Variants of an antibody Fv against dynein light chain

The target was dynein light chain from Cyclophyllidea.

Target sequence: MSSRYELKNFDTDMKEERQGRLKEIIYDLLNEAENRSWPQNLARRIKESCDEEFKGTWNCHVGPSFGSSFPYESKTYFYCEWDDLSILVYKFQ

Starting Fv, numbered sequentially along each chain: VH: QVQLVQSGAEVKKPGASVKVSCKASGYNFLIRYMHWVRQAPGQGLEWMGRINPDGDDPKYAPRLQDRVTMTRDTSTSTVYMELSSLRSEDTAVYYCARLLSGRKKSQAYWGQGTTVTVSS VL: DVVMTQSPLSLPVTLGQPASISCKSSQSLLEGDGYTYLNWFQQRPGQSPRRLIYEVSNRDSGVPDRFSGSGSGTDFTLKISRVEAEDVGVYYCMQSVDTPYTFGQGTRLEIK

Co-folded model of the target and the binder:
Amino acid sequence: MSSRYELKNFDTDMKEERQGRLKEIIYDLLNEAENRSWPQNLARRIKESCDEEFKGTWNCHVGPSFGSSFPYESKTYFYCEWDDLSILVYKFQ
Amino acid sequence: QVQLVQSGAEVKKPGASVKVSCKASGYNFLIRYMHWVRQAPGQGLEWMGRINPDGDDPKYAPRLQDRVTMTRDTSTSTVYMELSSLRSEDTAVYYCARLLSGRKKSQAYWGQGTTVTVSS
Amino acid sequence: DVVMTQSPLSLPVTLGQPASISCKSSQSLLEGDGYTYLNWFQQRPGQSPRRLIYEVSNRDSGVPDRFSGSGSGTDFTLKISRVEAEDVGVYYCMQSVDTPYTFGQGTRLEIK
């Protein structure tokens, strides 16, 4: 994992303990070259890891730029950026 | 193997400042919050605040926020806690701690503690 | 601030017997994400604290299974099924739902 490509520009209502777990998931996946170059696979792997680690069924979006507006369950919204990608995670039923 | 190693004991006069260091090893320093907790002699534990080593957003206990500053040096994986305008009631053991859970097999880690004595 | 109240504050126990420590919070520790942010710590004489339990009932790595946690909302319990000599120390509950994070007053467990 390179310090040059740290996660940045966080926007989240998640509790700090949950944020820590999610950041670990994201960094672990970014250590794999195919995830870094394939946004759809990165999004899938993040979502699958969240489903395993957290309660409920989660959503993840990864891409260079997007606008969004959506409902989500309280304390489940997490946004960050890595390099030129936006990473968005949340839970909504 | 996770280790949190703190700087040595300090003796200070009232009105002085103290800066305690906590060097982390054995994990990715950037992904875990570092907390500071103190314990006065014969007393319980008091949370002082925490810092995100991946950013510059420390959060302090309101009782202490006018006097405490937490910083980090990512090149040495070290967190610092500075407490100013020391009083005798600041005499305590100061701990750094990693309290946030990670993925499976996570656990909390505490430094060995740094005794700060404030006496006139 | 969330106030954490432990009872008893002093707990003498015969070796091999169970022990139970109560912790009550001034507000619910259940958050909107479905988790309850209650932790238990042990501090043996002369040592740094050690986390035993997180999220009410999950044991930290290396914590013996004679330690268990339970509770919900504002009422929580730490149990030791059979007290051993090494269990002597002070036990603290801590909430991590809102800053400032706060500890209970501590329960001193002693062998009588």

All structures and binding outcomes described here were predicted by computation, and none was measured.

The first mutant carried light p.Gly34Lys, at a glycine whose backbone hydrogen-bonded to target Lys55. It ranked worse than the starting design, which remained the template. No reliable binding pose emerged, although a positive charge near target Lys55 may have been unfavorable.

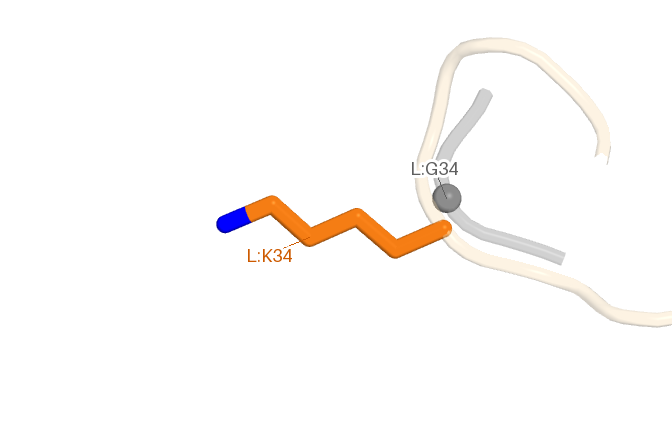
Light p.Gly34Lys, with no target residue near enough to draw; close-ups show old side chains in gray, new ones in orange and target residues in blue. Only one of the repeated predictions is pictured each time, with dashes for its possible hydrogen bonds; the text counts only contacts that most of the models share.

Heavy p.Ile31Val was combined with light p.Gly32Leu. The isoleucine had rested against target Glu24 and Tyr27, while the glycine had grazed target Ser74 and Lys75. Computed binding went up sharply, and this mutant became the template. The valine lay against target Lys23 and Tyr27, and the leucine against target Ser74. Improved packing at either site could explain the gain.

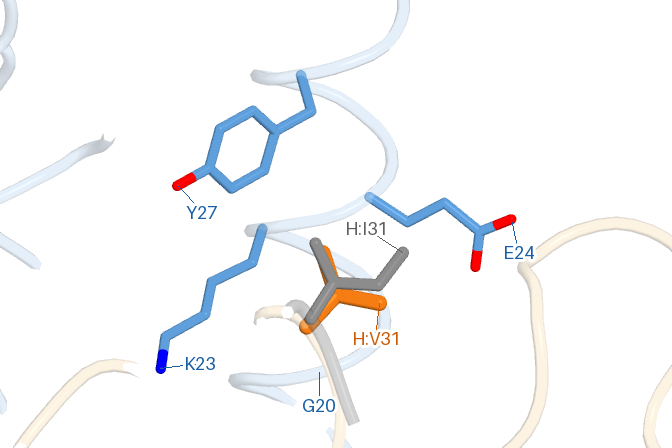
Heavy p.Ile31Val with target Gly20, Lys23, Glu24 and Tyr27.

Light p.Tyr37Lys replaced a tyrosine that contacted target Lys15, Glu17 and Arg18 and hydrogen-bonded to the arginine. The mutant ranked far worse and could not be placed with confidence. Lysine was probably a poor substitute for a ring lying among basic side chains.

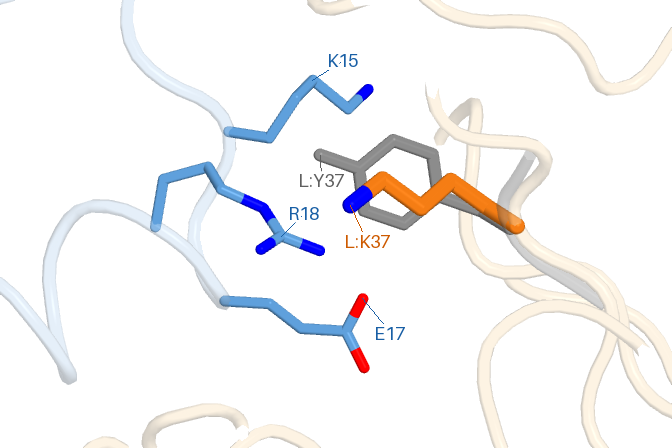
Light p.Tyr37Lys laid onto the template's pose, with target Lys15, Glu17 and Arg18.

Light p.Ser96Tyr and p.Tyr101Arg were made together. The serine had marginal contact with target Lys15 and Glu17, and light Tyr101 had hydrogen-bonded to target Glu16. The pair was predicted to destabilize the complex greatly. The pose was uncertain; crowding by the new ring or loss of the hydrogen bond could have contributed.

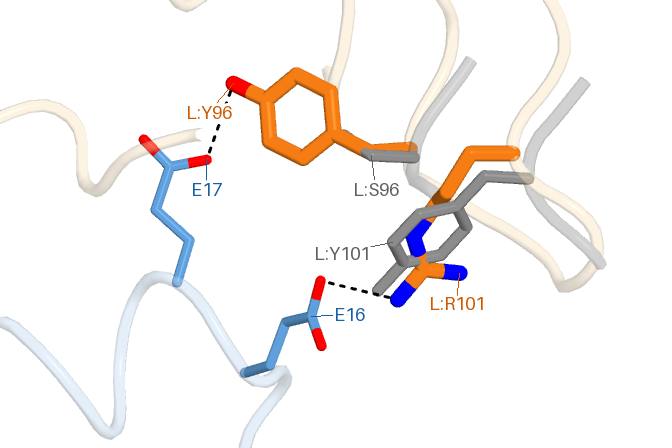
Light p.Ser96Tyr and p.Tyr101Arg with target Glu16 and Glu17.

Light p.Gly34Glu altered the glycine whose backbone bonded to target Lys55. Computed binding was essentially unchanged, and the template was kept. Glutamate preserved that bond but approached the like-charged target Glu73, while heavy Arg32 lost contact with target Gly20. The position apparently had room for a side chain, suggesting that lysine's drawback had been its charge.

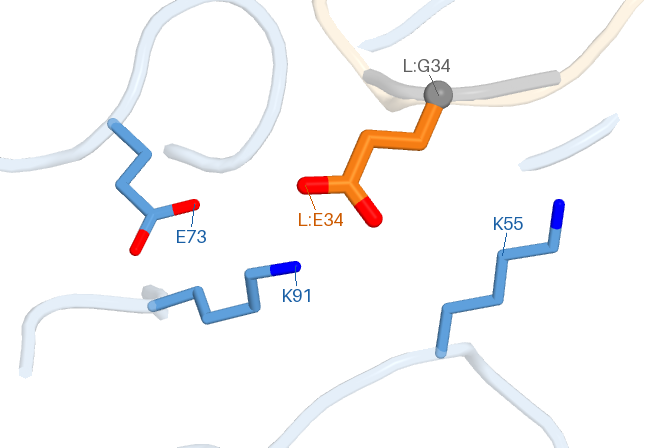
Light p.Gly34Glu with target Lys55, Glu73 and Lys91.

Heavy p.Arg103Gly removed a CDR-H3 side chain that, in the template, only brushed target Glu24 and Glu53. This mutant ranked better and was carried forward. Glycine made only faint contact with target Arg18, Arg21, Glu53 and Phe54. However, heavy Arg32 and His35 gained polar contacts with target Glu17, and the heavy Gly102 backbone bonded to target Arg18, while some packing elsewhere was lost. A more flexible loop may have let the interface settle differently.

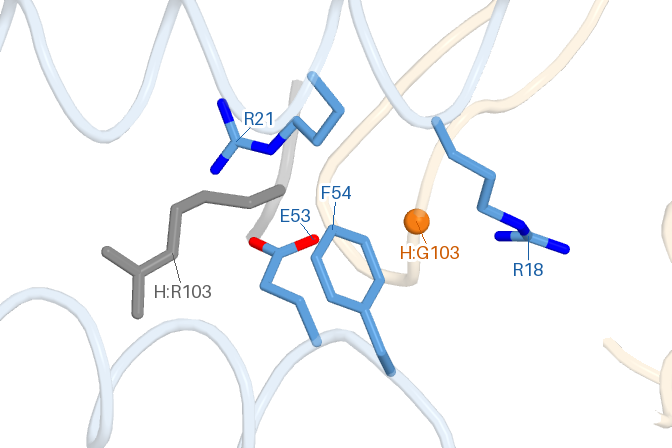
Heavy p.Arg103Gly, with the old binder laid onto the new pose, beside target Arg18, Arg21, Glu53 and Phe54.

Light p.Tyr37Lys was tested on this new template, where the tyrosine lay against target Lys15 and Arg18 and hydrogen-bonded to the latter. Computed binding went down steeply. Lysine formed a salt bridge with target Glu17, but the heavy chain's newly gained bonds to target Glu17 and Arg18 disappeared. The ion pair seemingly could not replace the tyrosine's ring and hydroxyl.

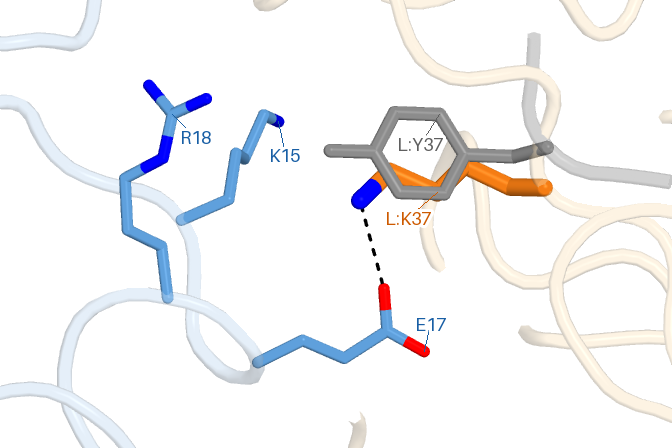
Light p.Tyr37Lys with target Lys15, Glu17 and Arg18.

Heavy p.Ser101Arg enlarged a residue in slight contact with target Glu17. It ranked far worse than the template. Arginine also only skimmed target Glu17, forming no salt bridge. Heavy Lys105 lost its bridge to target Glu52, and light Asp33 replaced light Leu32 against target Lys75, so the added bulk may have acted indirectly.

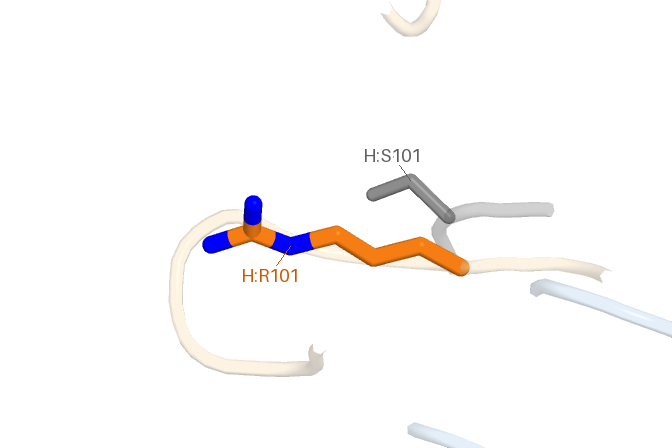
Heavy p.Ser101Arg, with no target residue near enough to draw.

Light p.Leu32Ser exchanged the leucine lying against target Ser74 and Lys75. The mutation was predicted to stabilize the complex and entered the template. Serine hydrogen-bonded to target Ser74, suggesting that a small hydroxyl group suited this polar loop. Elsewhere, heavy His35 and Leu100 engaged target Glu16 and heavy Lys104 paired with target Glu52, while heavy-chain bonds to target Glu17 and Arg18 were lost.

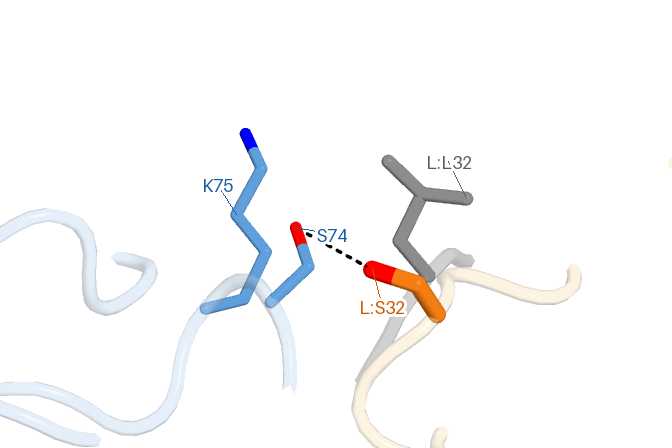
Light p.Leu32Ser with target Ser74 and Lys75.

Light p.Tyr35Glu replaced a tyrosine that lay along target Arg18 and Lys55, hydrogen-bonding to the arginine and to the lysine's backbone. A large drop in computed binding followed. Glutamate formed salt bridges with both residues, and light Asp33 also engaged target Arg18, but light Tyr37 and Glu55 lost their bonds to it. Complementary charge apparently counted for less than the ring and its surrounding network.

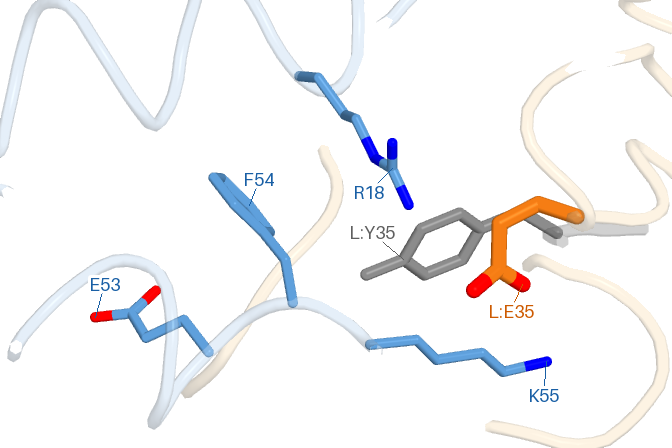
Light p.Tyr35Glu with target Arg18, Glu53, Phe54 and Lys55.

Heavy p.Val31Gln changed the valine seated against target Lys23 and Tyr27. The mutant ranked worse. Glutamine contacted target Glu24 and Tyr27, light Glu31 switched its salt bridge from target Lys75 to Lys15, and light Ser96 lost its backbone bond to target Lys15. A compact nonpolar group may fit this helical surface better.

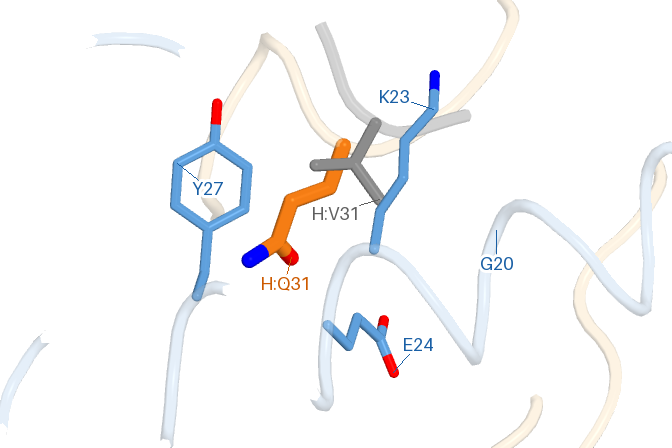
Heavy p.Val31Gln with target Gly20, Lys23, Glu24 and Tyr27.

Heavy p.Leu30His involved a leucine that scarcely reached target Glu6 and Lys23. It ranked level with the template and was not retained. Histidine lay against target Glu6 and hydrogen-bonded to it, perhaps gaining little more than it gave up in interactions with water.

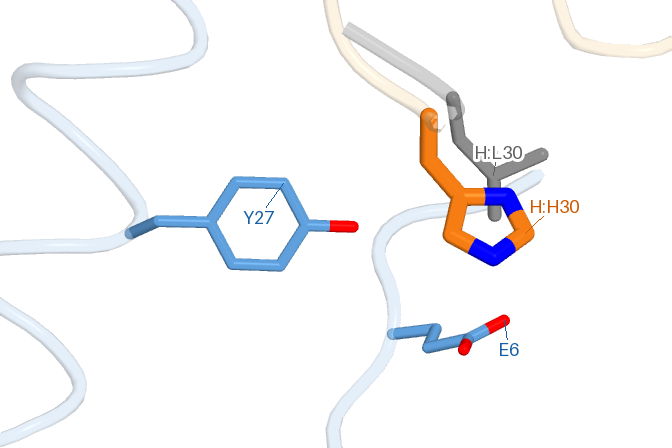
Heavy p.Leu30His with target Glu6 and Tyr27.

Heavy p.Arg32Tyr replaced an arginine that covered target Gly20 and formed a salt bridge with target Glu24. Predicted stability hardly moved, so the template stood. Tyrosine contacted both residues and hydrogen-bonded to the glutamate. The heavy Gly102 backbone gained a bond to target Glu17, while light Tyr37 lost its bond to target Arg18. Positive charge thus seemed dispensable at this position.

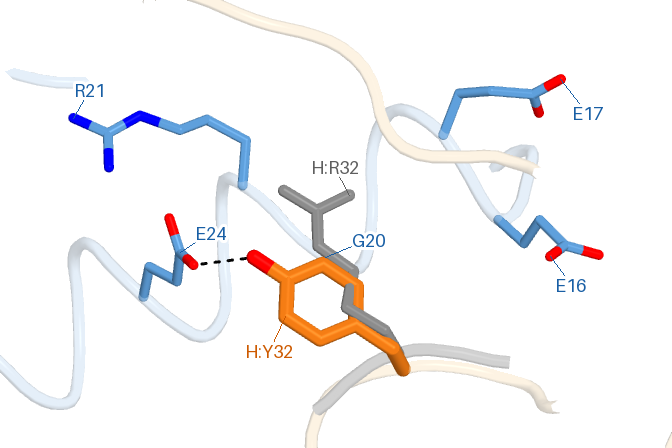
Heavy p.Arg32Tyr with target Glu16, Glu17, Gly20, Arg21 and Glu24.

Light p.Glu31Trp altered a glutamate that lay against target Lys15 and Lys75 and formed an ion pair with the latter. The complex was predicted to be strongly destabilized. Tryptophan hardly met either lysine, and heavy-chain contacts with target Glu16, Glu52 and Glu53 were lost or rearranged. This basic patch probably suited a carboxylate better than a bulky neutral ring.

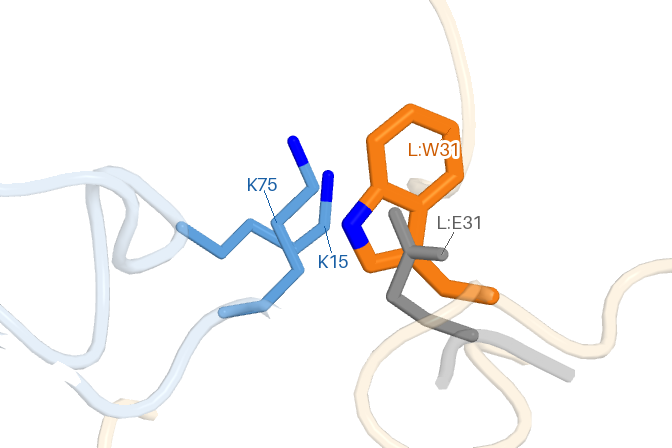
Light p.Glu31Trp with target Lys15 and Lys75.

Light p.Ser32Gln was paired with light p.Asp33Ser. The original serine had hydrogen-bonded to target Ser74, and the aspartate had rested on target Lys75. The double mutant ranked far worse. It gave no dependable pose, and the effect could not be assigned to either mutation.

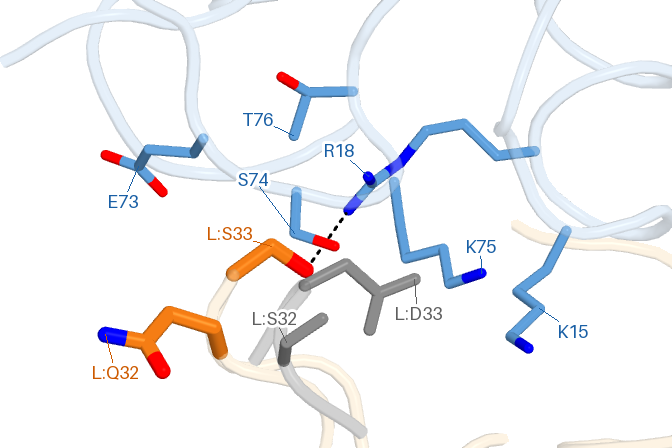
Light p.Ser32Gln and p.Asp33Ser with target residues including Glu73, Ser74 and Lys75.

Light p.Asp33Glu lengthened the aspartate adjoining target Lys75 by a methylene group. Computed binding went down markedly. The pose shifted, the glutamate lay near target Glu73, and heavy-chain contacts with target Glu16 and Glu52 were lost. The longer reach may have brought the negative charges too close together.

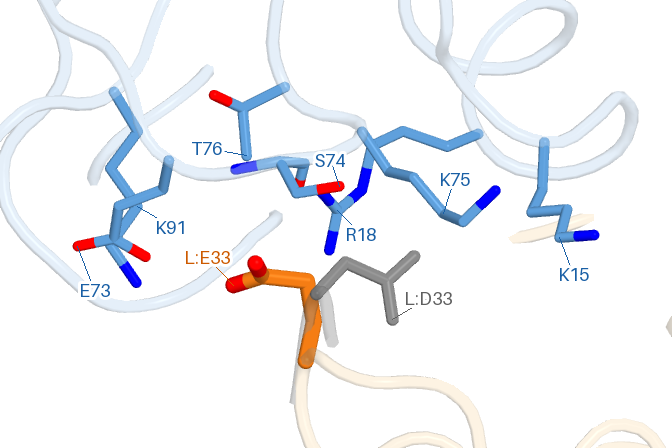
Light p.Asp33Glu with target residues including Glu73, Ser74 and Lys75.

Heavy p.Tyr33Trp accompanied light p.Ser96Gly. The tyrosine had leaned on target Glu16, and the serine had hydrogen-bonded to target Glu17 and, through its backbone, to target Lys15. Together they were predicted to destabilize the complex severely. Tryptophan contacted target Glu16 and Gln19, but glycine kept neither bond, and heavy His35 and Leu100 disengaged from target Glu16. Either the larger ring or the missing serine could have been responsible.

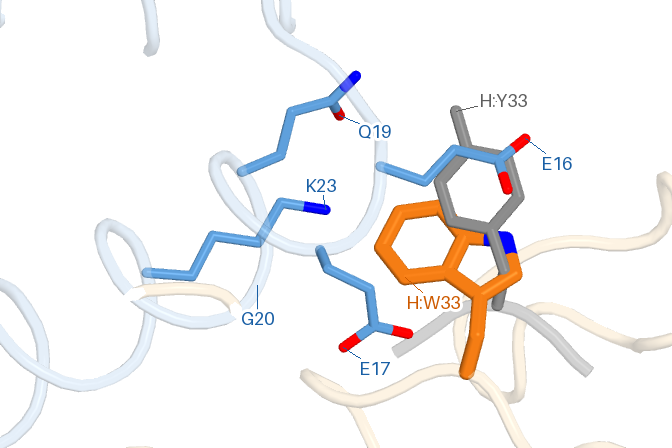
Heavy p.Tyr33Trp with target Glu16, Glu17, Gln19, Gly20 and Lys23.

Light p.Val97Tyr changed a residue whose backbone hydrogen-bonded to target Lys15. The mutant ranked about the same and was not adopted. The bond persisted, as might be expected of a main-chain interaction, and new contacts elsewhere with target Glu6, Glu16 and Lys23 brought no evident benefit.

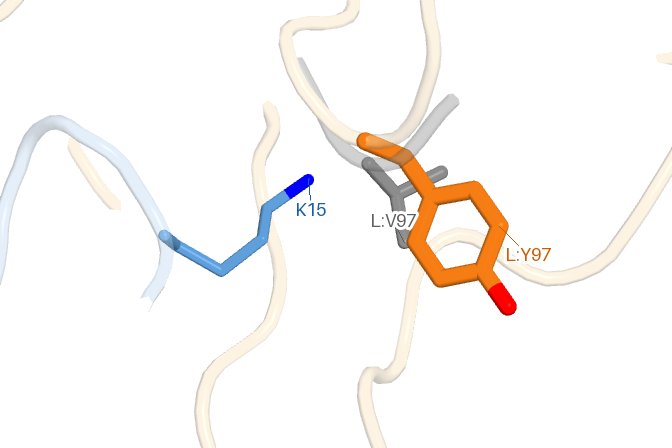
Light p.Val97Tyr with target Lys15.

The best design overall carried heavy p.Ile31Val, heavy p.Arg103Gly and light p.Gly32Ser, the last by way of leucine. It ranked far better than the start, and its interface was predicted with confidence.

Final sequence: VH: QVQLVQSGAEVKKPGASVKVSCKASGYNFLVRYMHWVRQAPGQGLEWMGRINPDGDDPKYAPRLQDRVTMTRDTSTSTVYMELSSLRSEDTAVYYCARLLSGGKKSQAYWGQGTTVTVSS VL: DVVMTQSPLSLPVTLGQPASISCKSSQSLLESDGYTYLNWFQQRPGQSPRRLIYEVSNRDSGVPDRFSGSGSGTDFTLKISRVEAEDVGVYYCMQSVDTPYTFGQGTRLEIK

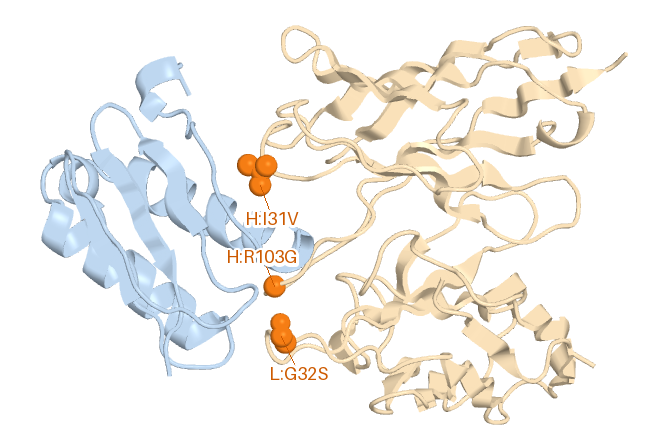
The final complex, with the target in pale blue, the binder in pale orange and side chains differing from the start as orange spheres.

The predictions favored a binder whose CDR-L1 closely matched the target's basic residues. This meant tyrosines at light 35 and 37 around target Arg18, glutamate at light 31 beside target Lys15 and Lys75, a small hydroxyl group at light 32 for target Ser74, and the short aspartate at light 33. On the heavy chain, they favored compact valine at 31 against target Tyr27 and small residues at 101 and 103. Heavy Tyr33, His35, Arg50 and Leu100 surrounded target Glu16, and light Ser96 bonded to target Lys15 and Glu17, although none was varied alone.

Heavy 30 and 32 and light 97 tolerated the replacements tried, as light 34 did glutamate. The predictions disfavored lysine at light 34, a longer acid at light 33, glutamine at heavy 31, and bulky substitutes at light 31 or heavy 101. They also weighed strongly against trading either CDR-L1 tyrosine for a charged residue, even when a new salt bridge formed.